# Nanobody changes against a Macrococcus DUF1934 family protein

The target is a DUF1934 family protein from Macrococcus.

Target sequence: MNVWVTTEQKVDQNNEVKTYRNEVEGTLKQRRVPYISYTEVLDAEQVEVRVKMDIEGIRITRHGAIRMDFLFVYGTTTQNVYTTPAGRSVMDVTTTKLDYKAWDSGGRLVIHYKLSEHGADLGQFKYQLDYKEITI

Starting nanobody, numbered sequentially: EVQLVESGGGVVQPGGSLRLSCAASGFILSNYIMYWYRQAAGIERELIASIFVSGIINYVDSVKGRFTISRDNSENTMYLQMNSLRAEDTGLYYCATIRFLGLLIEMVWGQGTLVTVSS

This is the structural model for those sequences.
């Protein structure tokens, strides 16, 4: 099914809050769990993003020059691999809010989380994804 | 805000040496994986060296034993010491890092510094 995907990402780093918004056509598939696929453009790079909405957690993967595979589990810190041109590294993700609601023509995913690596605090983040069925 | 500035490029004879610098601003360099890339004319950028947060260092085979990556945390600067330079080392040299904006991830590049090895 084709959907309009709207993402809003609030980034709280270095005593500064920035908001990033994107709107793009994507797909929603109903397999064992619902998952959304869309292409994100950042600094002229096209990046494939997949969001799997499982009952146990939300898994988000990004496929670009940097690949990441992050698992969000409410109230938990997870260790998540990302892959650079130089090899693999690990990111700690602490999920403080995880809310998914779906209705007949769309849905909303909200994730609040913190990132750290080797004890370095990388900031606090809010991810919101809205999707809406595309009708002809 | 987040910037990388390379310096130290120039013209040298074969067998000569150069030291490149990569000055970082807007972030603490030692908290991120840092890279050196080079680009010869008509070729894609090539990763040549990296230093991880842990201090682990990697080199590609073509520069191993001749090039040394290092960093100085007090100056927030990374270096590339290039020894025994060859004509094939000619190119534009870039430093780079990864900027994590949550699920938004971007490579950050310097402007590059030119190294020319010719007799």
């Amino acid at each position: 099914m084709n959907v309009w995907v709207t993402t809003e990402q609030k980034v709280d780093q270095n005593n500064e809050v920035k908001t990033y918004r994107n709107e793009v056509e994507g797909t929603l598939k109903q397999r064992r769990v619902p998952y959304i696929s869309y292409t994100e453009v950042l600094d002229a790079e096209q990046v494939e993003v997949r969001v799997k909405m499982d009952i146990e957690g939300i898994r988000i993967t990004r496929h670009g020059a940097i690949r990441m595979d992050f698992l969000f589990v409410y109230g938990t810190t997870t260790q998540n691999v990302y892959t650079t041109p130089a090899g693999r590294s690990v990111m700690d993700v602490t999920t403080t809010k995880l809310d998914y609601k779906a209705w007949d023509s769309g849905g909303r995913l909200v994730i609040h989380y913190k990132l750290s690596e080797h004890g370095a605090d990388l900031g606090q983040f809010k991810y919101q994804l809205d999707y809406k069925e595309i009708t002809i | 805000e987040v910037q990388l500035v390379e310096s130290g490029g120039g013209v040298v004879q074969p067998g000569g040496s150069l030291r490149l610098s990569c000055a970082a601003s807007g972030f603490i360099l030692s908290n991120y994986i840092m890279y050196w890339y080079r680009q010869a004319a008509g070729i894609e950028r090539e990763l040549i060296a990296s230093i991880f947060v842990s201090g682990i260092i990697n080199y590609v085979d073509s520069v191993k034993g001749r090039f040394t990556i290092s960093r100085d945390n007090s100056e927030n600067t990374m270096y590339l010491q290039m020894n025994s330079l060859r004509a094939e080392d000619t190119g534009l040299y870039y430093c780079a890092t990864i900027r994590f904006l949550g699920l938004l991830i971007e490579m950050v590049w310097g402007q590059g510094t030119l190294v020319t090895v010719s007799s």

All structures and outcomes here are computed estimates, not measurements.

## I105→V

Binder I105, in CDR3, rests against target I66 and M68. Relative to the starting design, I105→V makes a better predicted binder and becomes the baseline. Valine keeps only I66, while binder L103 gains target F70 and loses a backbone hydrogen bond to target R62. The shorter side chain may let the loop settle differently.

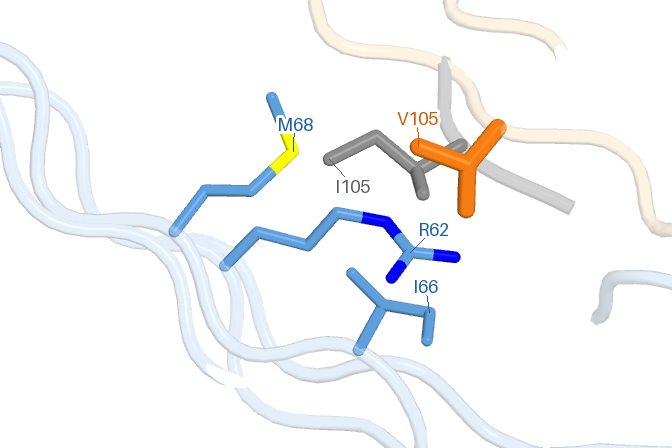
I105→V, with the old side chain gray, the new one orange, and target R62, I66 and M68 blue. Dashes in these pictures mark polar contacts in a single prediction; the text counts only contacts that most of the models share.

## Y32→P

In the baseline, CDR1 residue Y32 has no consistent target contact. With Y32→P, predicted association is favored, and the change is kept. Proline meets target L122, and the backbone of binder I28 hydrogen-bonds to target N14, although some other packing is lost. Proline may hold CDR1 in a useful shape.

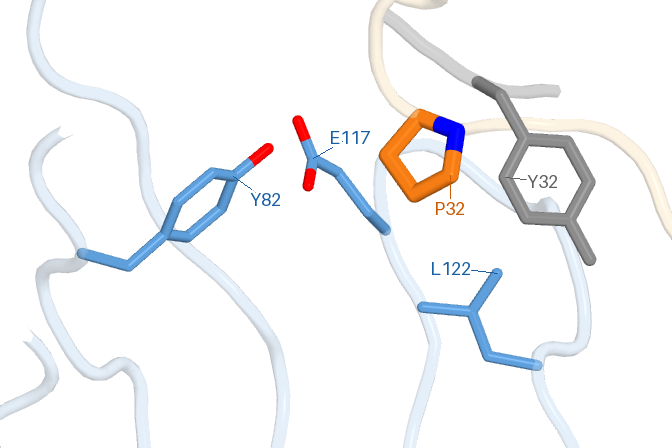
Y32→P with target Y82, E117 and L122.

## I98→L

CDR3 residue I98 touches target I66 and T84. Predicted binding is flat for I98→L, so the baseline stays. Leucine retains I66 alone, suggesting that contact with T84 is dispensable at this position.

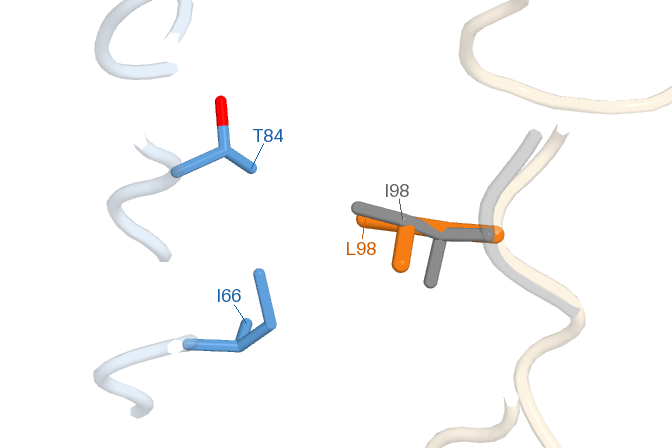
I98→L with target I66 and T84.

## L101→P

CDR3 residue L101 lies against target V11 and Y20. The modelled interaction suffers greatly with L101→P, and the change is dropped. The candidate cannot be placed reliably on the target. Proline probably distorts the loop as well as removing leucine's hydrophobic reach.

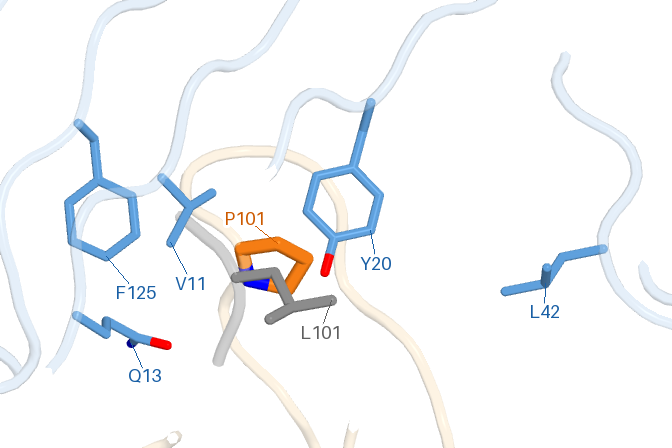
L101→P with target V11, Y20 and nearby residues.

## G26→E

CDR1 residue G26 only grazes target N14. The G26→E complex is predicted to be looser than the baseline, which stands. Glutamate also just brushes N14, while hydrogen bonds from binder I28 and N58 to target N14 and A86, respectively, disappear. The loop may need glycine's backbone freedom.

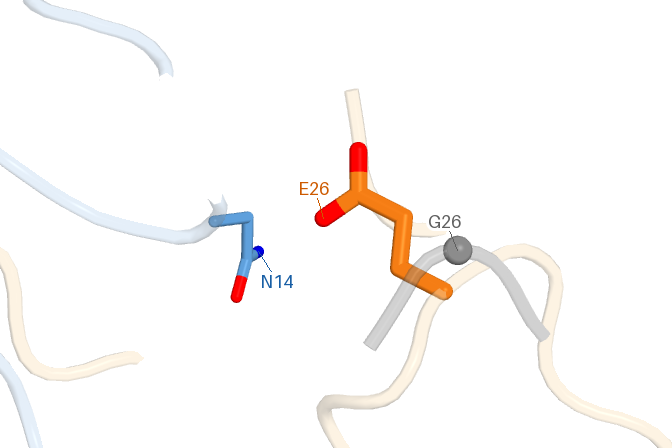
G26→E with target N14.

## F27→L

CDR1 residue F27 has marginal contact with target N14. F27→L makes a poorer predicted binder than the baseline and is set aside. Leucine is equally peripheral. Despite new packing elsewhere, binder P32 loses target L122, and binder N58 and R99 lose hydrogen bonds. The ring may support CDR1's shape.

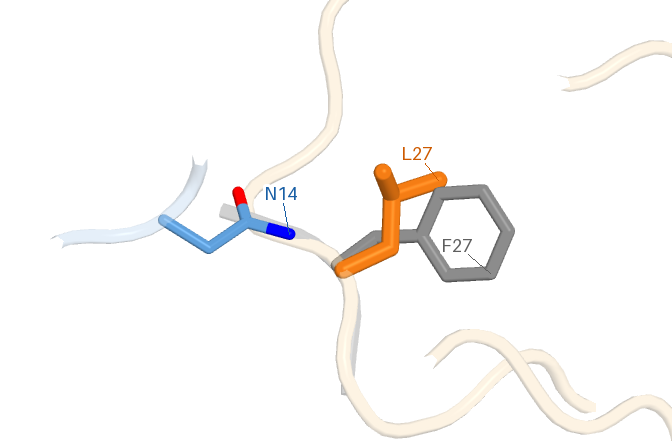
F27→L with target N14.

## G102→E

CDR3 residue G102 lightly contacts target M68, Y113, L115 and F125. With G102→E, predicted association is strongly disfavored, and glycine stays. No dependable binding arrangement emerges. A larger, charged side chain probably fits badly in these mostly hydrophobic surroundings.

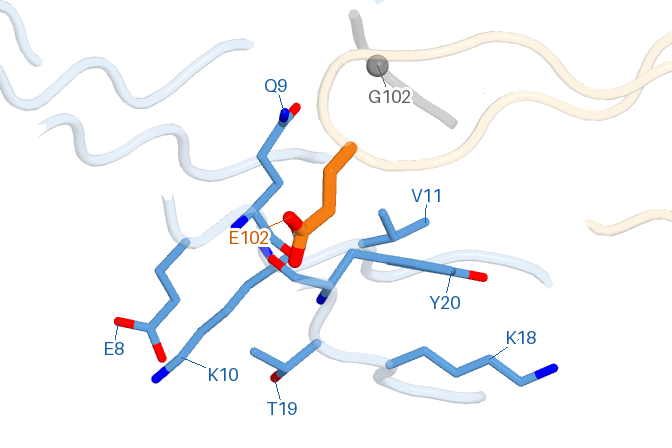
G102→E laid onto the earlier design's pose, with target Q9, V11, K18, Y20 and their neighbors.

## E106→H

CDR3 residue E106 sits near target D43, both negatively charged. Predicted binding is down for E106→H, so the change is discarded. Histidine hydrogen-bonds to D43, but binder I28 and N58 lose their hydrogen bonds and binder V53 leaves target E117. These losses may outweigh the local relief of repulsion.

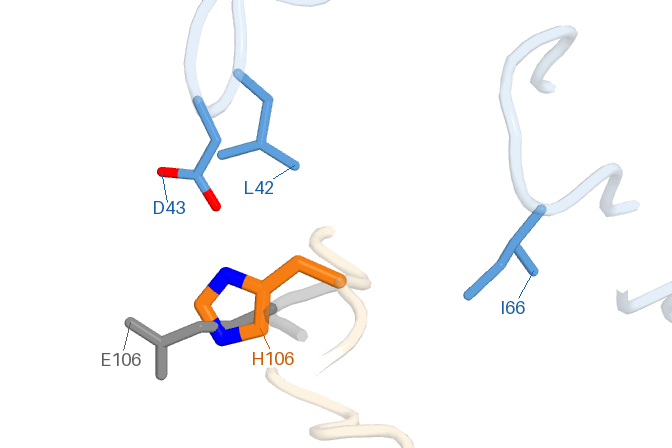
E106→H with target L42, D43 and I66.

## I98→N

In CDR3, the baseline still has I98 against target I66 and T84. The modelled interaction benefits from I98→N, and this candidate becomes the baseline. Asparagine keeps I66, while binder I33 takes over T84 and binder F100 also reaches I66. Binder I28 loses its hydrogen bond. A compact, polar residue may give its neighbors room to pack.

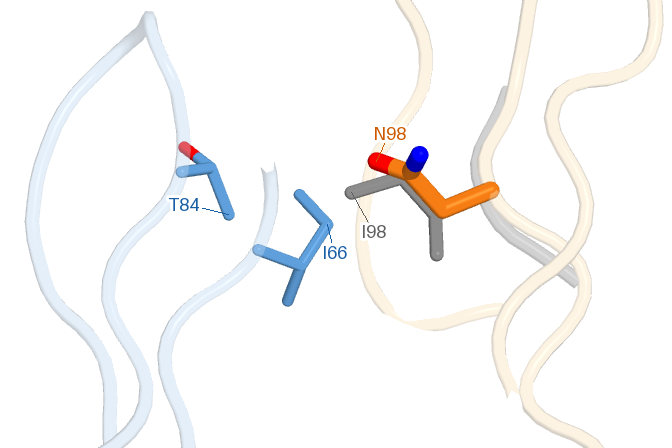
I98→N with target I66 and T84.

## N98→M

The newly installed binder N98 contacts target I66. The N98→M complex is predicted to be looser, so asparagine remains. Methionine also touches I66, but binder I33, L47 and V105 lose target T84, P85 and M68, respectively, as other contacts form. The longer chain may displace surrounding packing.

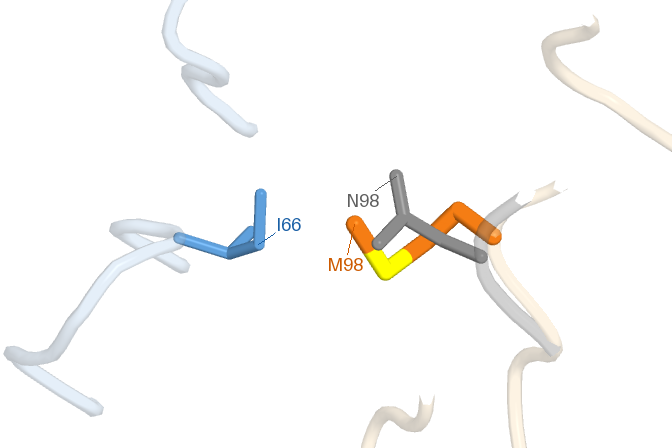
N98→M with target I66.

## R99→Y

CDR3 residue R99 hydrogen-bonds to target Q13 and lies near another positive charge, target K18. R99→Y makes an equivalent predicted binder, leaving the baseline in place. Tyrosine preserves the bond, and binder L29 gains target D121. Removing the charge appears to offer little net benefit.

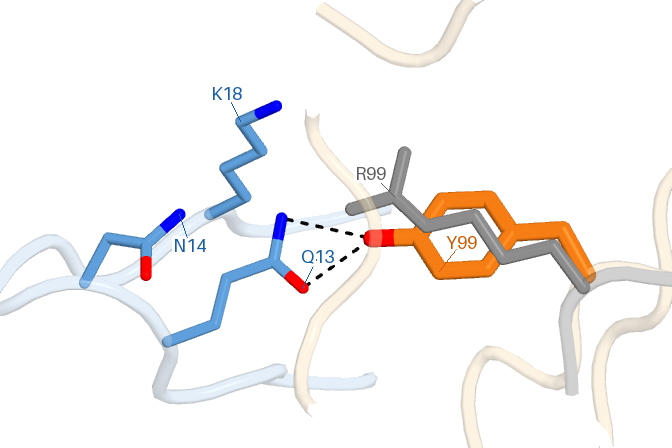
R99→Y with target Q13, N14 and K18.

## L104→K

CDR3 residue L104 nestles among target Q9, Y20, E40 and L42. With L104→K, predicted association is on par with the baseline, which is retained. Lysine keeps Y20 and forms a salt bridge with E40, plausibly offsetting the packing it gives up.

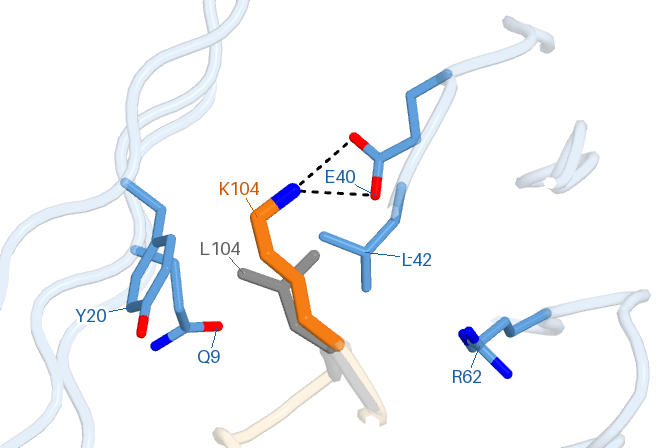
L104→K with target Q9, Y20, E40, L42 and R62.

## R99→T

This change shortens binder R99, which bonds to target Q13 near K18. Predicted binding is flat for R99→T, and arginine stays. Threonine makes no lasting contact, and binder F100 loses its backbone bond to Q13. New packing of binder F27 against target V11, Q13 and E16 may compensate.

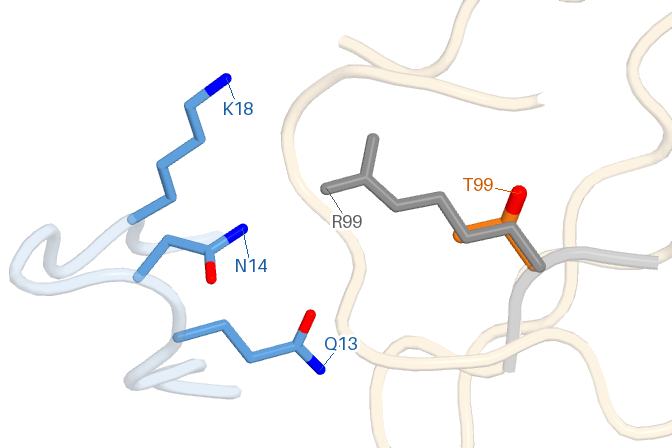
R99→T with target Q13, N14 and K18.

## F100→N

CDR3 residue F100 contacts target I66, M68, Y82 and M91, and its backbone hydrogen-bonds to target Q13. The modelled interaction suffers severely with F100→N, which is dropped. Asparagine instead touches and hydrogen-bonds to target Y20. A small polar group apparently cannot replace the ring in its hydrophobic patch.

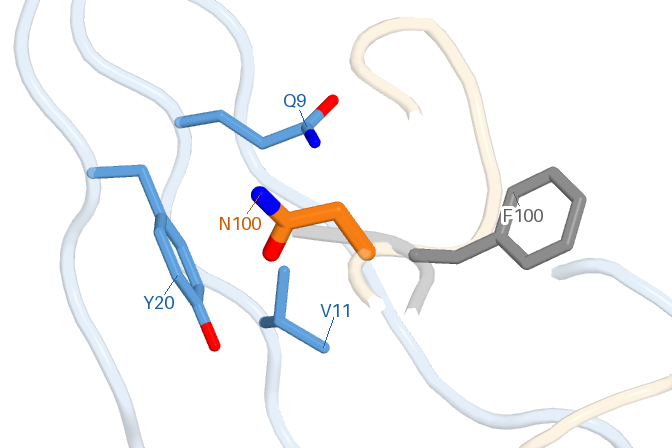
F100→N with the old binder laid onto the new pose, beside target Q9, V11 and Y20.

## F100→W

This change enlarges binder F100's ring, which sits against target I66, M68, Y82 and M91. The F100→W complex is predicted to be looser, so phenylalanine stays. Tryptophan keeps those contacts and adds target F70 and L122, but binder F52 loses target Y82 and binder V105 loses target R62. The extra bulk may push neighbors aside.

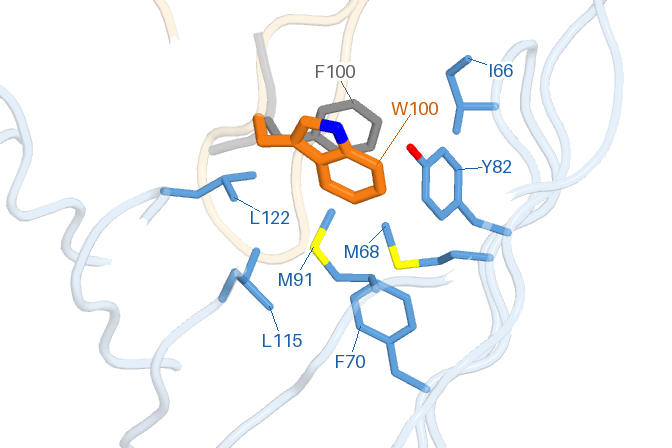
F100→W with target I66, M68, F70, Y82, M91, L115 and L122.

## L101→V

Binder L101 presses against target V11 and Y20 from CDR3. L101→V makes a far poorer predicted binder and is discarded. Valine keeps both partners, yet binder F100 loses its bond to target Q13, and binder L104 and V105 lose target E40 and R62. As with proline, a shorter, more constrained residue may upset the loop.

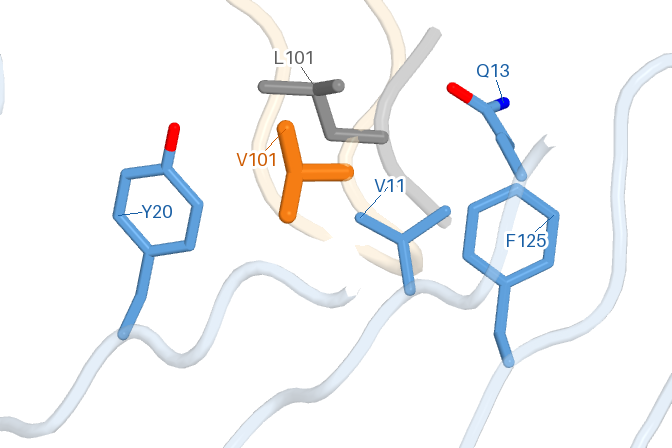
L101→V with target V11, Q13, Y20 and F125.

## R99→S

Serine replaces binder R99, the CDR3 hydrogen-bond partner of target Q13. With R99→S, predicted association is disfavored, and the baseline holds. Serine has no stable target contact, and binder F100, L103 and L104 lose target I66, F70 and E40, respectively. Threonine also lacks the Q13 bond, so that loss alone does not explain the result.

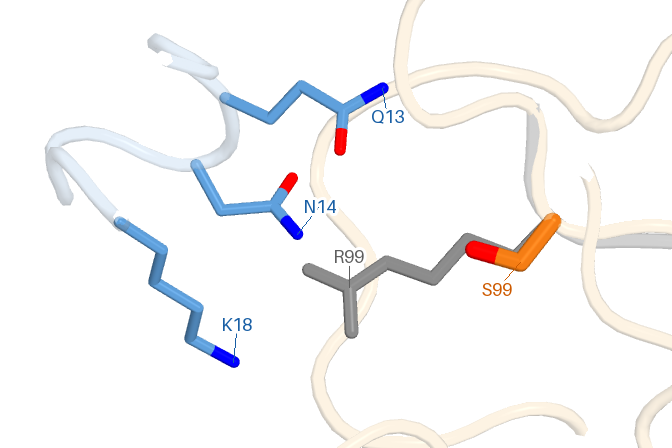
R99→S with target Q13, N14 and K18.

## The final design: I105→V, Y32→P and I98→N

The best design carries these three changes. It is predicted to bind far better than the start, with a confidently modelled interface.

Final sequence: EVQLVESGGGVVQPGGSLRLSCAASGFILSNPIMYWYRQAAGIERELIASIFVSGIINYVDSVKGRFTISRDNSENTMYLQMNSLRAEDTGLYYCATNRFLGLLVEMVWGQGTLVTVSS

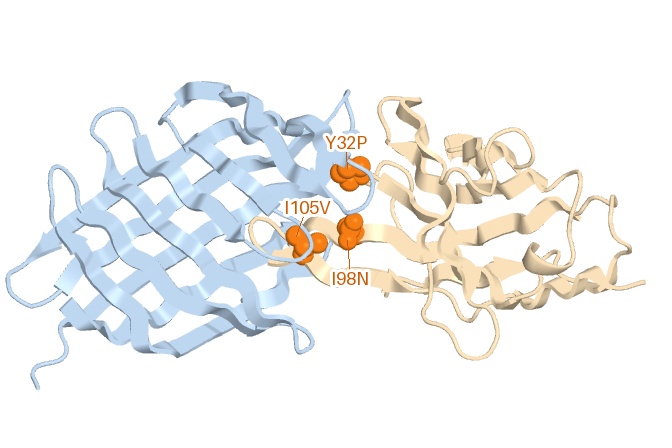
The final complex, with the target pale blue, the binder pale orange and the changed side chains as orange spheres.

## What this target wants from a binder

The predictions favor a hydrophobic CDR3 laid against the target's strands. Binder position 100 prefers phenylalanine against target I66, M68, Y82 and M91. Position 101 prefers leucine against target V11 and Y20, followed by glycine at 102. Binder L103, never varied, contacts target I60, F70, F72 and Y127, with backbone hydrogen bonds to target R62 and Y113.

Around this core, the models favor compact binder residues: asparagine at 98 and valine at 105 beside target I66, and proline at 32 against target L122. Binder position 99 accepts arginine, tyrosine or threonine, and 104 accepts leucine or lysine.

The predictions argue most strongly against asparagine at binder position 100, proline or valine at 101, and glutamate at 102. They also disfavor tryptophan at 100, methionine at 98, serine at 99, and the changes tried at 26, 27 and 106. An added contact or a relieved repulsion does not ensure better predicted binding when contacts elsewhere give way.